# Designing a minibinder for a bacterial Mrr domain protein

The target is a bacterial restriction endonuclease type IV Mrr domain-containing protein.

Target sequence: MPPDWSDYQENAAVFFRGLGMHAETNASLSGVRTTHHVDVAVRSEHSGFSILWIVECKRWKTKVSKLHVLALRQIVTDLGADRGVLLCEAGVQSGAAEASNLTNVSISSLKALQSTAYEQIHAMRIRDLFDRVEACKVRYWAIPKTIRIECGLRPEVGDLSYSGANIIDVLSELLSKGLRGNYPITCDELRSTVARLPALYESSEVLLRILAPVVSELESRLEVGEAAFKETDSA

Starting binder: MSFFEKIKDVLERLASDPDDDKFEDRFEDAVNIFILQAKDAAENPKSKKARKRLDKSAKYLNDLIEEYEKSQKKKKKKKKKK

All structures and binding effects here are computed predictions that have not been tested by experiment.

## Round 1: D25N

Binder Asp25, in helix 2, hydrogen-bonds to target Tyr140, packs against Tyr140, Trp141 and Arg154, and forms salt bridges with Arg148 and Arg154. What does removing its charge do?

Result: Predicted affinity rises, and D25N enters the baseline. Asn25 hydrogen-bonds to target Tyr140 and Arg148 and rests against Trp141 and Arg154. A neutral amide may be easier to shield from water beside these aromatic rings.

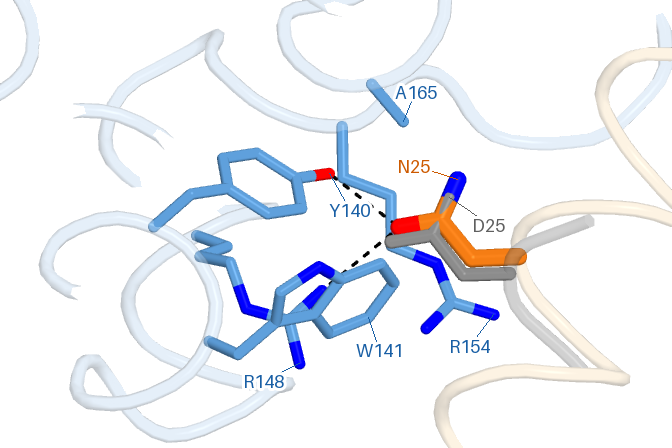
D25N near target Tyr140, Trp141, Arg148 and Arg154, with the old side chain gray, the new one orange and target residues blue. These views use one predicted model apiece and draw its polar contacts as dashes; some don't hold up in repeat predictions, and the text doesn't count them.

## Round 2: N25E

How does a longer acid compare with binder Asn25, which hydrogen-bonds to target Tyr140 and Arg148?

Result: The replacement is predicted to be harmful, so Asn25 stays. Glu25 restores the salt bridges to target Arg148 and Arg154 and reaches Ala165. Both acids trail the amide, suggesting that burying charge here costs more than the bridges repay.

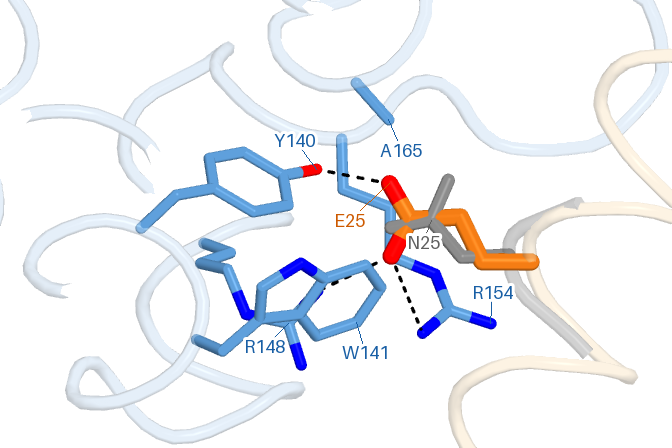
N25E with target Tyr140, Trp141, Arg148 and Arg154.

## Round 3: D29Y and I35A

In binder helix 2, Asp29 hydrogen-bonds to target Ser163, while Ile35 grazes Val157 and Gly158. What follows from enlarging the first and shrinking the second?

Result: Predicted affinity falls sharply, and neither replacement is kept. The binder has no reliable modeled placement. Tyrosine may crowd a small polar site, but its effect cannot be separated from that of I35A.

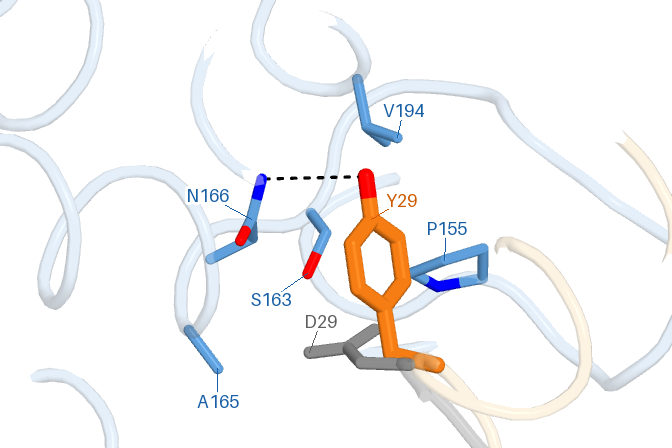
D29Y near target Ser163, Ala165 and Asn166.

## Round 4: K52R and Y60R

In binder helix 3, Lys52 has no stable target partner, and Tyr60 hydrogen-bonds to target Arg191. How does arginine fare at both positions?

Result: The predicted effect is positive, and both join the baseline. Arg52 forms a salt bridge with target Glu189. Arg60 pairs with Asp188 and packs against Leu190, though it lies near the like-charged Arg191.

Binder Lys56 loses its bridge to Asp188, while binder Ile33 gains contact with target Arg191 and binder Gln37 hydrogen-bonds to target Thr193. Matching the acidic patch probably helps, but neither replacement can be credited alone.

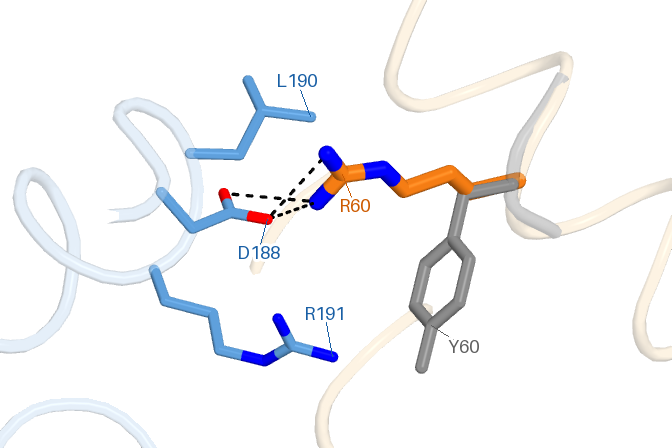
Y60R with target Asp188, Leu190 and Arg191.

## Round 5: D29E

What happens when binder Asp29, the partner of target Ser163, grows by one carbon?

Result: Predicted affinity falls, and Asp29 remains. Glu29 keeps the Ser163 bond and adds a backbone hydrogen bond to target Asn166 and a salt bridge to Arg191, but approaches the negative Asp169. Binder Val31, Ile33 and Ser57 each lose packing. Repulsion and a shifted fit may outweigh the new bonds.

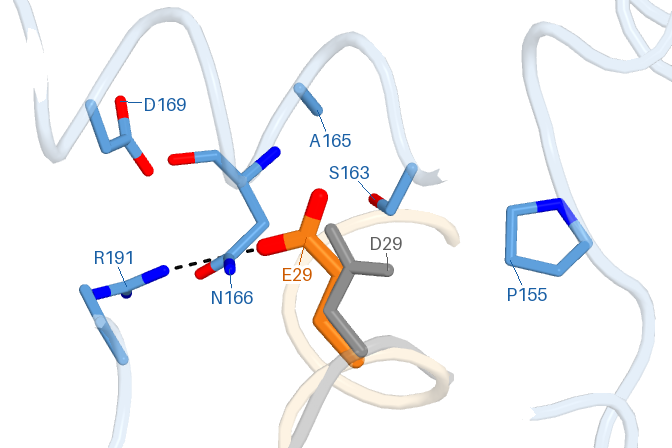
D29E with target Ser163, Asn166, Asp169 and Arg191.

## Round 6: K22R

Binder Lys22, in helix 2, lies against target Trp141. Does arginine behave differently?

Result: The swap is predicted to be harmless but no better, leaving the baseline unchanged. Arg22 meets the same ring, which either long side chain can apparently cover.

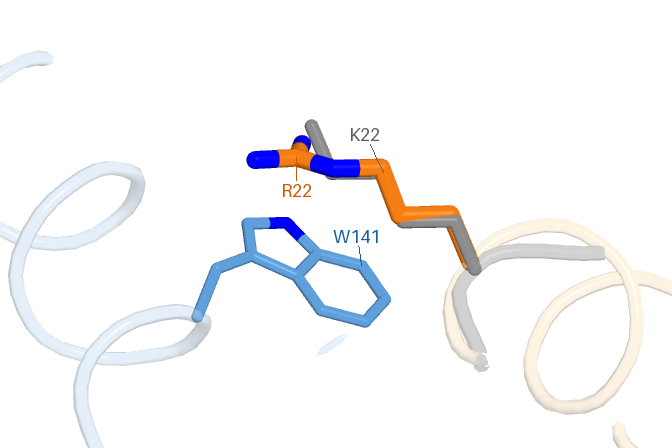
K22R beside target Trp141.

## Round 7: E24P and I35M

Binder Glu24, early in helix 2, forms salt bridges with target Lys145 and Arg154, and binder Ile35 skims Val157 and Gly158. What do proline and methionine change?

Result: Predicted affinity holds about steady, and neither is adopted. Pro24 only brushes target Arg154, and Met35 remains peripheral. Binder Asp21 picks up a bridge to target Lys145, perhaps compensating, while binder Ile33 and Arg60 lose some packing.

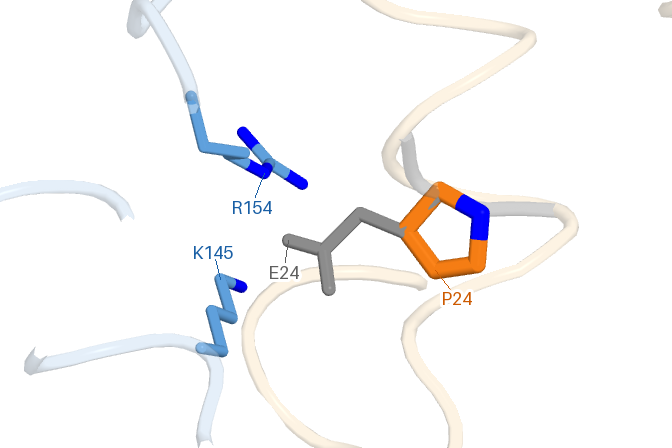
E24P with target Lys145 and Arg154.

## Round 8: K8A

Binder Lys8, in helix 1, makes no lasting contact with the target. Does trimming it matter?

Result: The predicted effect is neutral, and the baseline stands. Ala8 also lacks a steady partner, consistent with a position outside the interface.

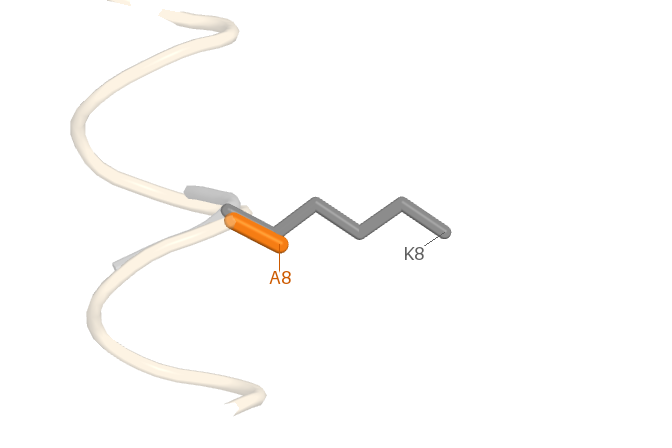
K8A, with no target residue close enough to be drawn.

## Round 9: D21W and E28T

In binder helix 2, Asp21 touches target Trp141 and pairs with Arg148 and Arg154. Binder Glu28 pairs with Arg154 and packs against Val157. What if both acids go?

Result: Together the replacements are predicted to be harmless, without earning a place in the baseline. Trp21 contacts target Trp141, while Thr28 hydrogen-bonds to Arg154 and retains Val157. Binder Asn25 and Val31 lose some packing. The salt bridges look dispensable, although opposing effects could be canceling.

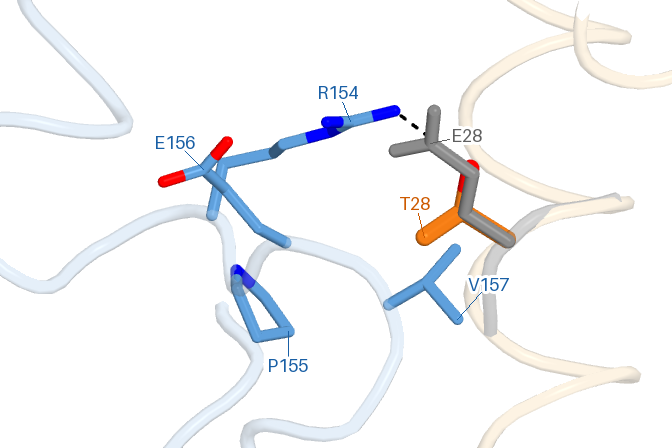
E28T with target Arg154 and Val157.

## Round 10: N25E and L36E

Binder Asn25 bonds to target Tyr140 and Arg148, and binder Leu36, farther along helix 2, packs against Leu160, Thr193 and Val194. How do two glutamates fare?

Result: The predicted effect is negative, and both are dropped. Glu25 again bridges the target arginines, while Glu36 loses Thr193 and sets a charge by nonpolar residues. Binder Val31, Ile33 and Gln37 also lose contacts. N25E was unfavorable alone, so the share of L36E is uncertain.

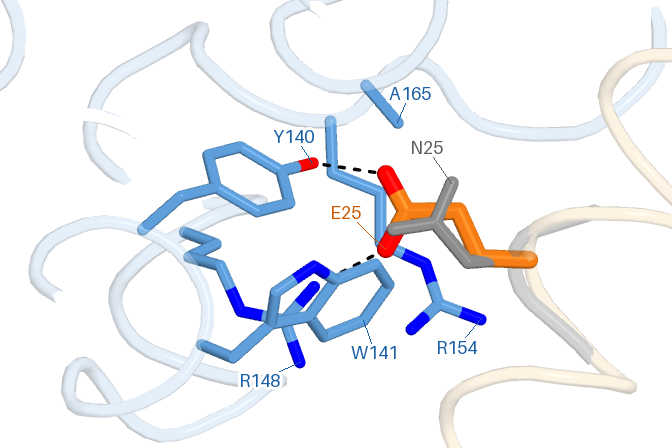
N25E among target Tyr140, Trp141, Arg148 and Arg154.

## Round 11: S57T

Binder Ser57, in helix 3, sits against target Leu190. What does an extra methyl group do?

Result: It is predicted to be harmful, so serine stays. Thr57 still touches Leu190, but binder Ile33 loses target Leu190 and Arg191, and binder Gln37 loses its bond to Thr193. The branched side chain may push these neighbors out of place.

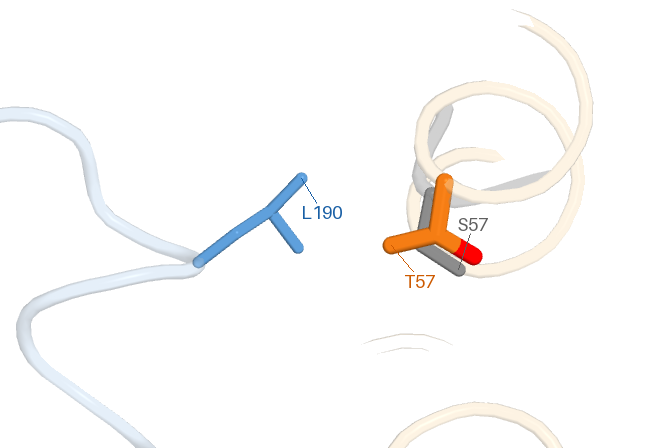
S57T beside target Leu190.

## Round 12: I33V and R52K

Binder Ile33, in helix 2, packs against target Leu190, Arg191 and Val194, and binder Arg52 pairs with Glu189. Can similar, smaller residues stand in?

Result: Predicted affinity falls, and the baseline keeps both residues. Val33 no longer reaches target Arg191, and Lys52 has no stable partner. Binder Val31 and Gln37 also lose contacts. Reduced reach is a plausible cause, at either position or both.

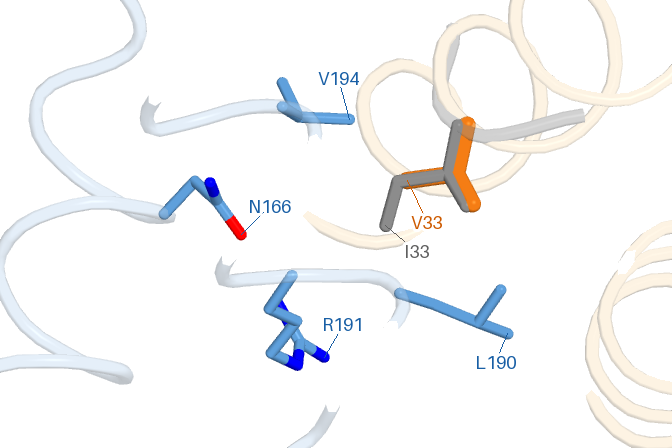
I33V with target Leu190, Arg191 and Val194.

## Round 13: E28V

Binder Glu28 bridges to target Arg154 and lies against Val157. What does a small nonpolar side chain do here?

Result: The replacement is predicted to be helpful and joins the baseline. Val28 keeps the Val157 contact, and binder Asn25 gains packing against target Tyr140. The Arg154 bridges from binder positions 21 and 28 disappear, as do the Arg52 bridge to target Glu189 and the Val31 contact with Val157. Matching a nonpolar loop residue seems to matter more than these losses.

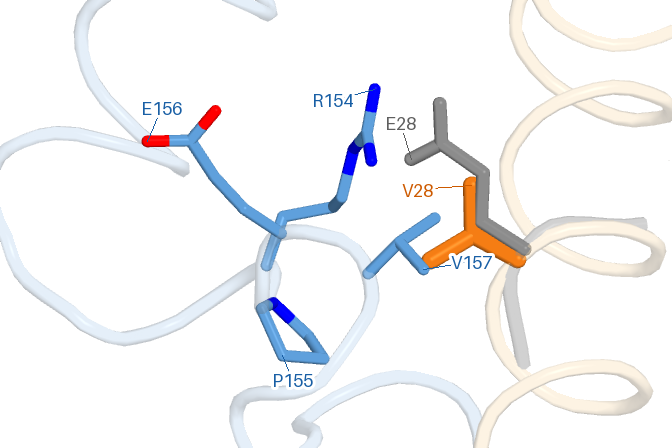
E28V with target Arg154 and Val157.

## Round 14: L36Q

Binder Leu36 covers target Leu160, Thr193 and Val194. How does polar glutamine compare?

Result: Predicted affinity barely moves, and Leu36 stays. Gln36 loses Thr193 but keeps the other contacts, suggesting that this site tolerates some polarity.

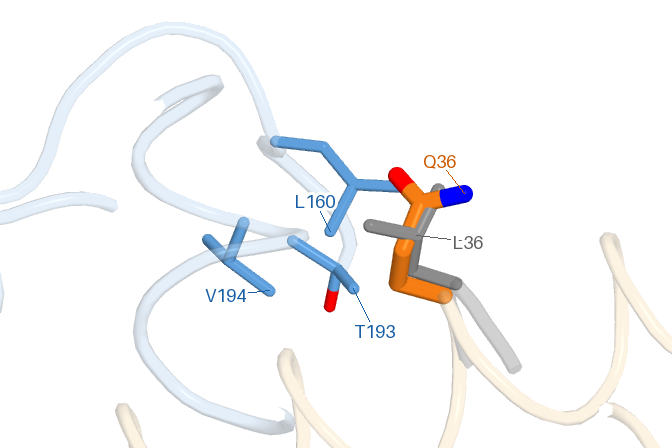
L36Q with target Leu160, Thr193 and Val194.

## Round 15: L36M

What about flexible methionine in place of binder Leu36, against the same target patch?

Result: This is predicted to be harmless, with no gain to carry forward. Like glutamine, Met36 touches target Leu160 and Val194 without Thr193, so that last contact appears optional.

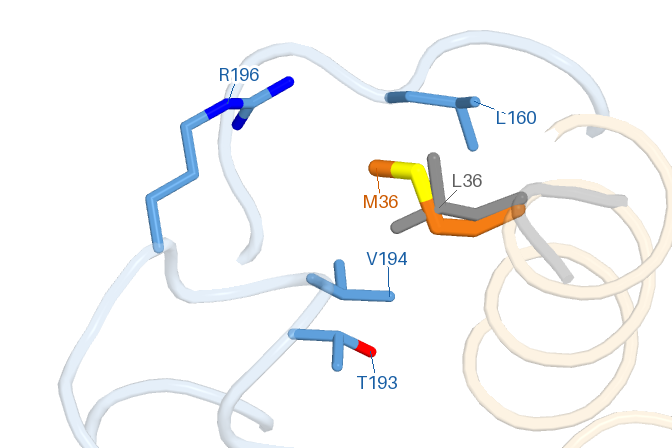
L36M near target Leu160, Thr193 and Val194.

## Round 16: K22R

Binder Lys22 still rests on target Trp141. What does arginine do now that Val28 is present?

Result: The predicted effect is neutral, and Lys22 remains. Arg22 preserves the ring contact. Binder Arg52 regains its bridge to target Glu189, with no evident benefit.

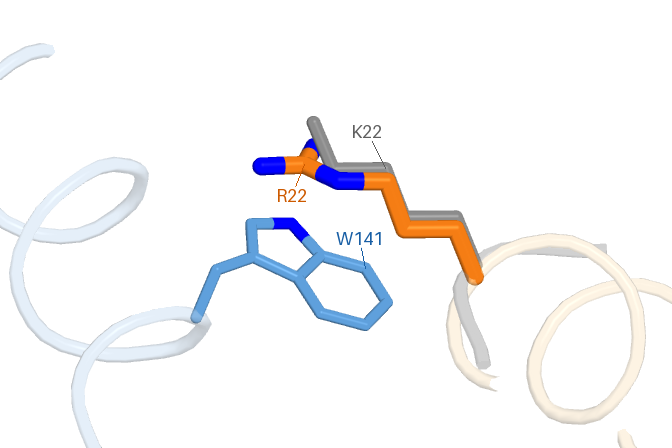
K22R next to target Trp141.

## Round 17: K22E

Does reversing the charge of binder Lys22 matter beside target Trp141?

Result: Predicted affinity is essentially unchanged, as is the baseline. Glu22 also packs against the ring, so the contact probably relies on the side chain's carbon stem more than its charge.

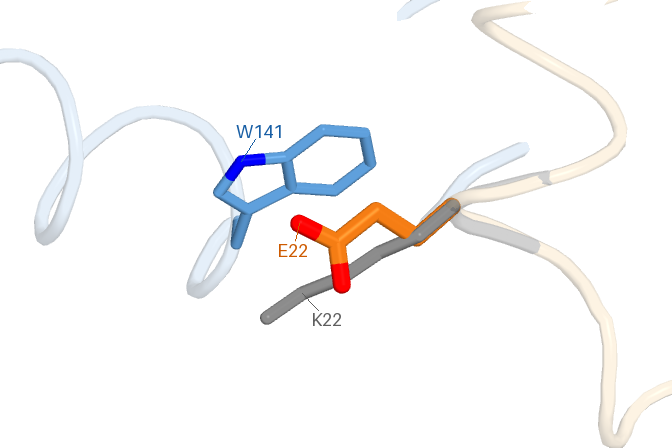
K22E beside target Trp141.

## Round 18: D21V

Binder Asp21 now forms a salt bridge with target Arg148. What happens with valine there?

Result: The replacement is predicted to be harmless but offers no advantage and is not kept. Val21 only grazes target Trp141 and Arg148, while binder Arg52 again pairs with Glu189. The Asp21 bridge seems to contribute little.

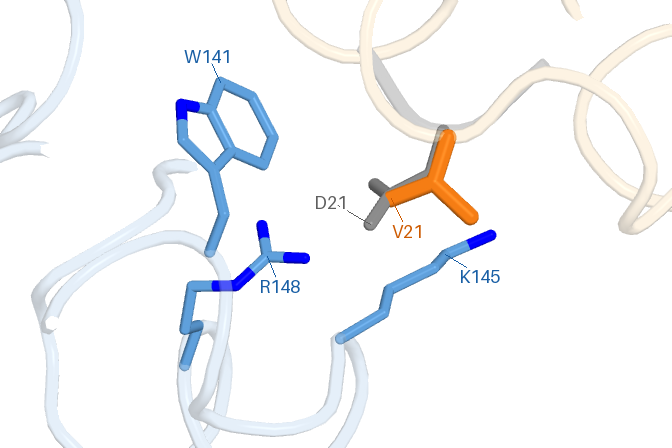
D21V near target Trp141, Lys145 and Arg148.

## The final design

The best design comes from round 13 and carries D25N, E28V, K52R and Y60R. Its predicted affinity is far above that of the starting binder, and its interface is modeled with confidence.

Final binder: MSFFEKIKDVLERLASDPDDDKFENRFVDAVNIFILQAKDAAENPKSKKARRRLDKSAKRLNDLIEEYEKSQKKKKKKKKKK

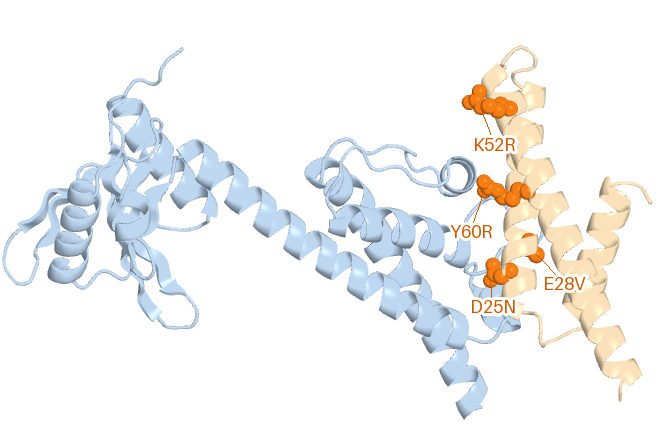
The final complex, with the target pale blue, the binder pale orange and side chains that differ from the start as orange spheres.

## What this target wants

On binder helix 2, the predictions favor neutral Asn25 beside target Tyr140, Trp141 and Arg148, nonpolar Val28 against Val157, and short Asp29 at Ser163. Binder Asn32, never varied, hydrogen-bonds to the backbone of target Glu156, Gly158 and Asp159.

Around target Leu190 and Val194, they favor keeping binder Ile33 and small Ser57, with Leu, Met or Gln at 36. The arginine pair at binder positions 52 and 60 suits the region of target Asp188 and Glu189, although the Arg52 bridge comes and goes. Binder positions 8, 21 and 22 tolerate the replacements tried.

The predictions argue against acids at binder position 25, glutamate at 29, threonine at 57, and the combinations D29Y with I35A and I33V with R52K. Overall, they favor a close fit over extra salt bridges.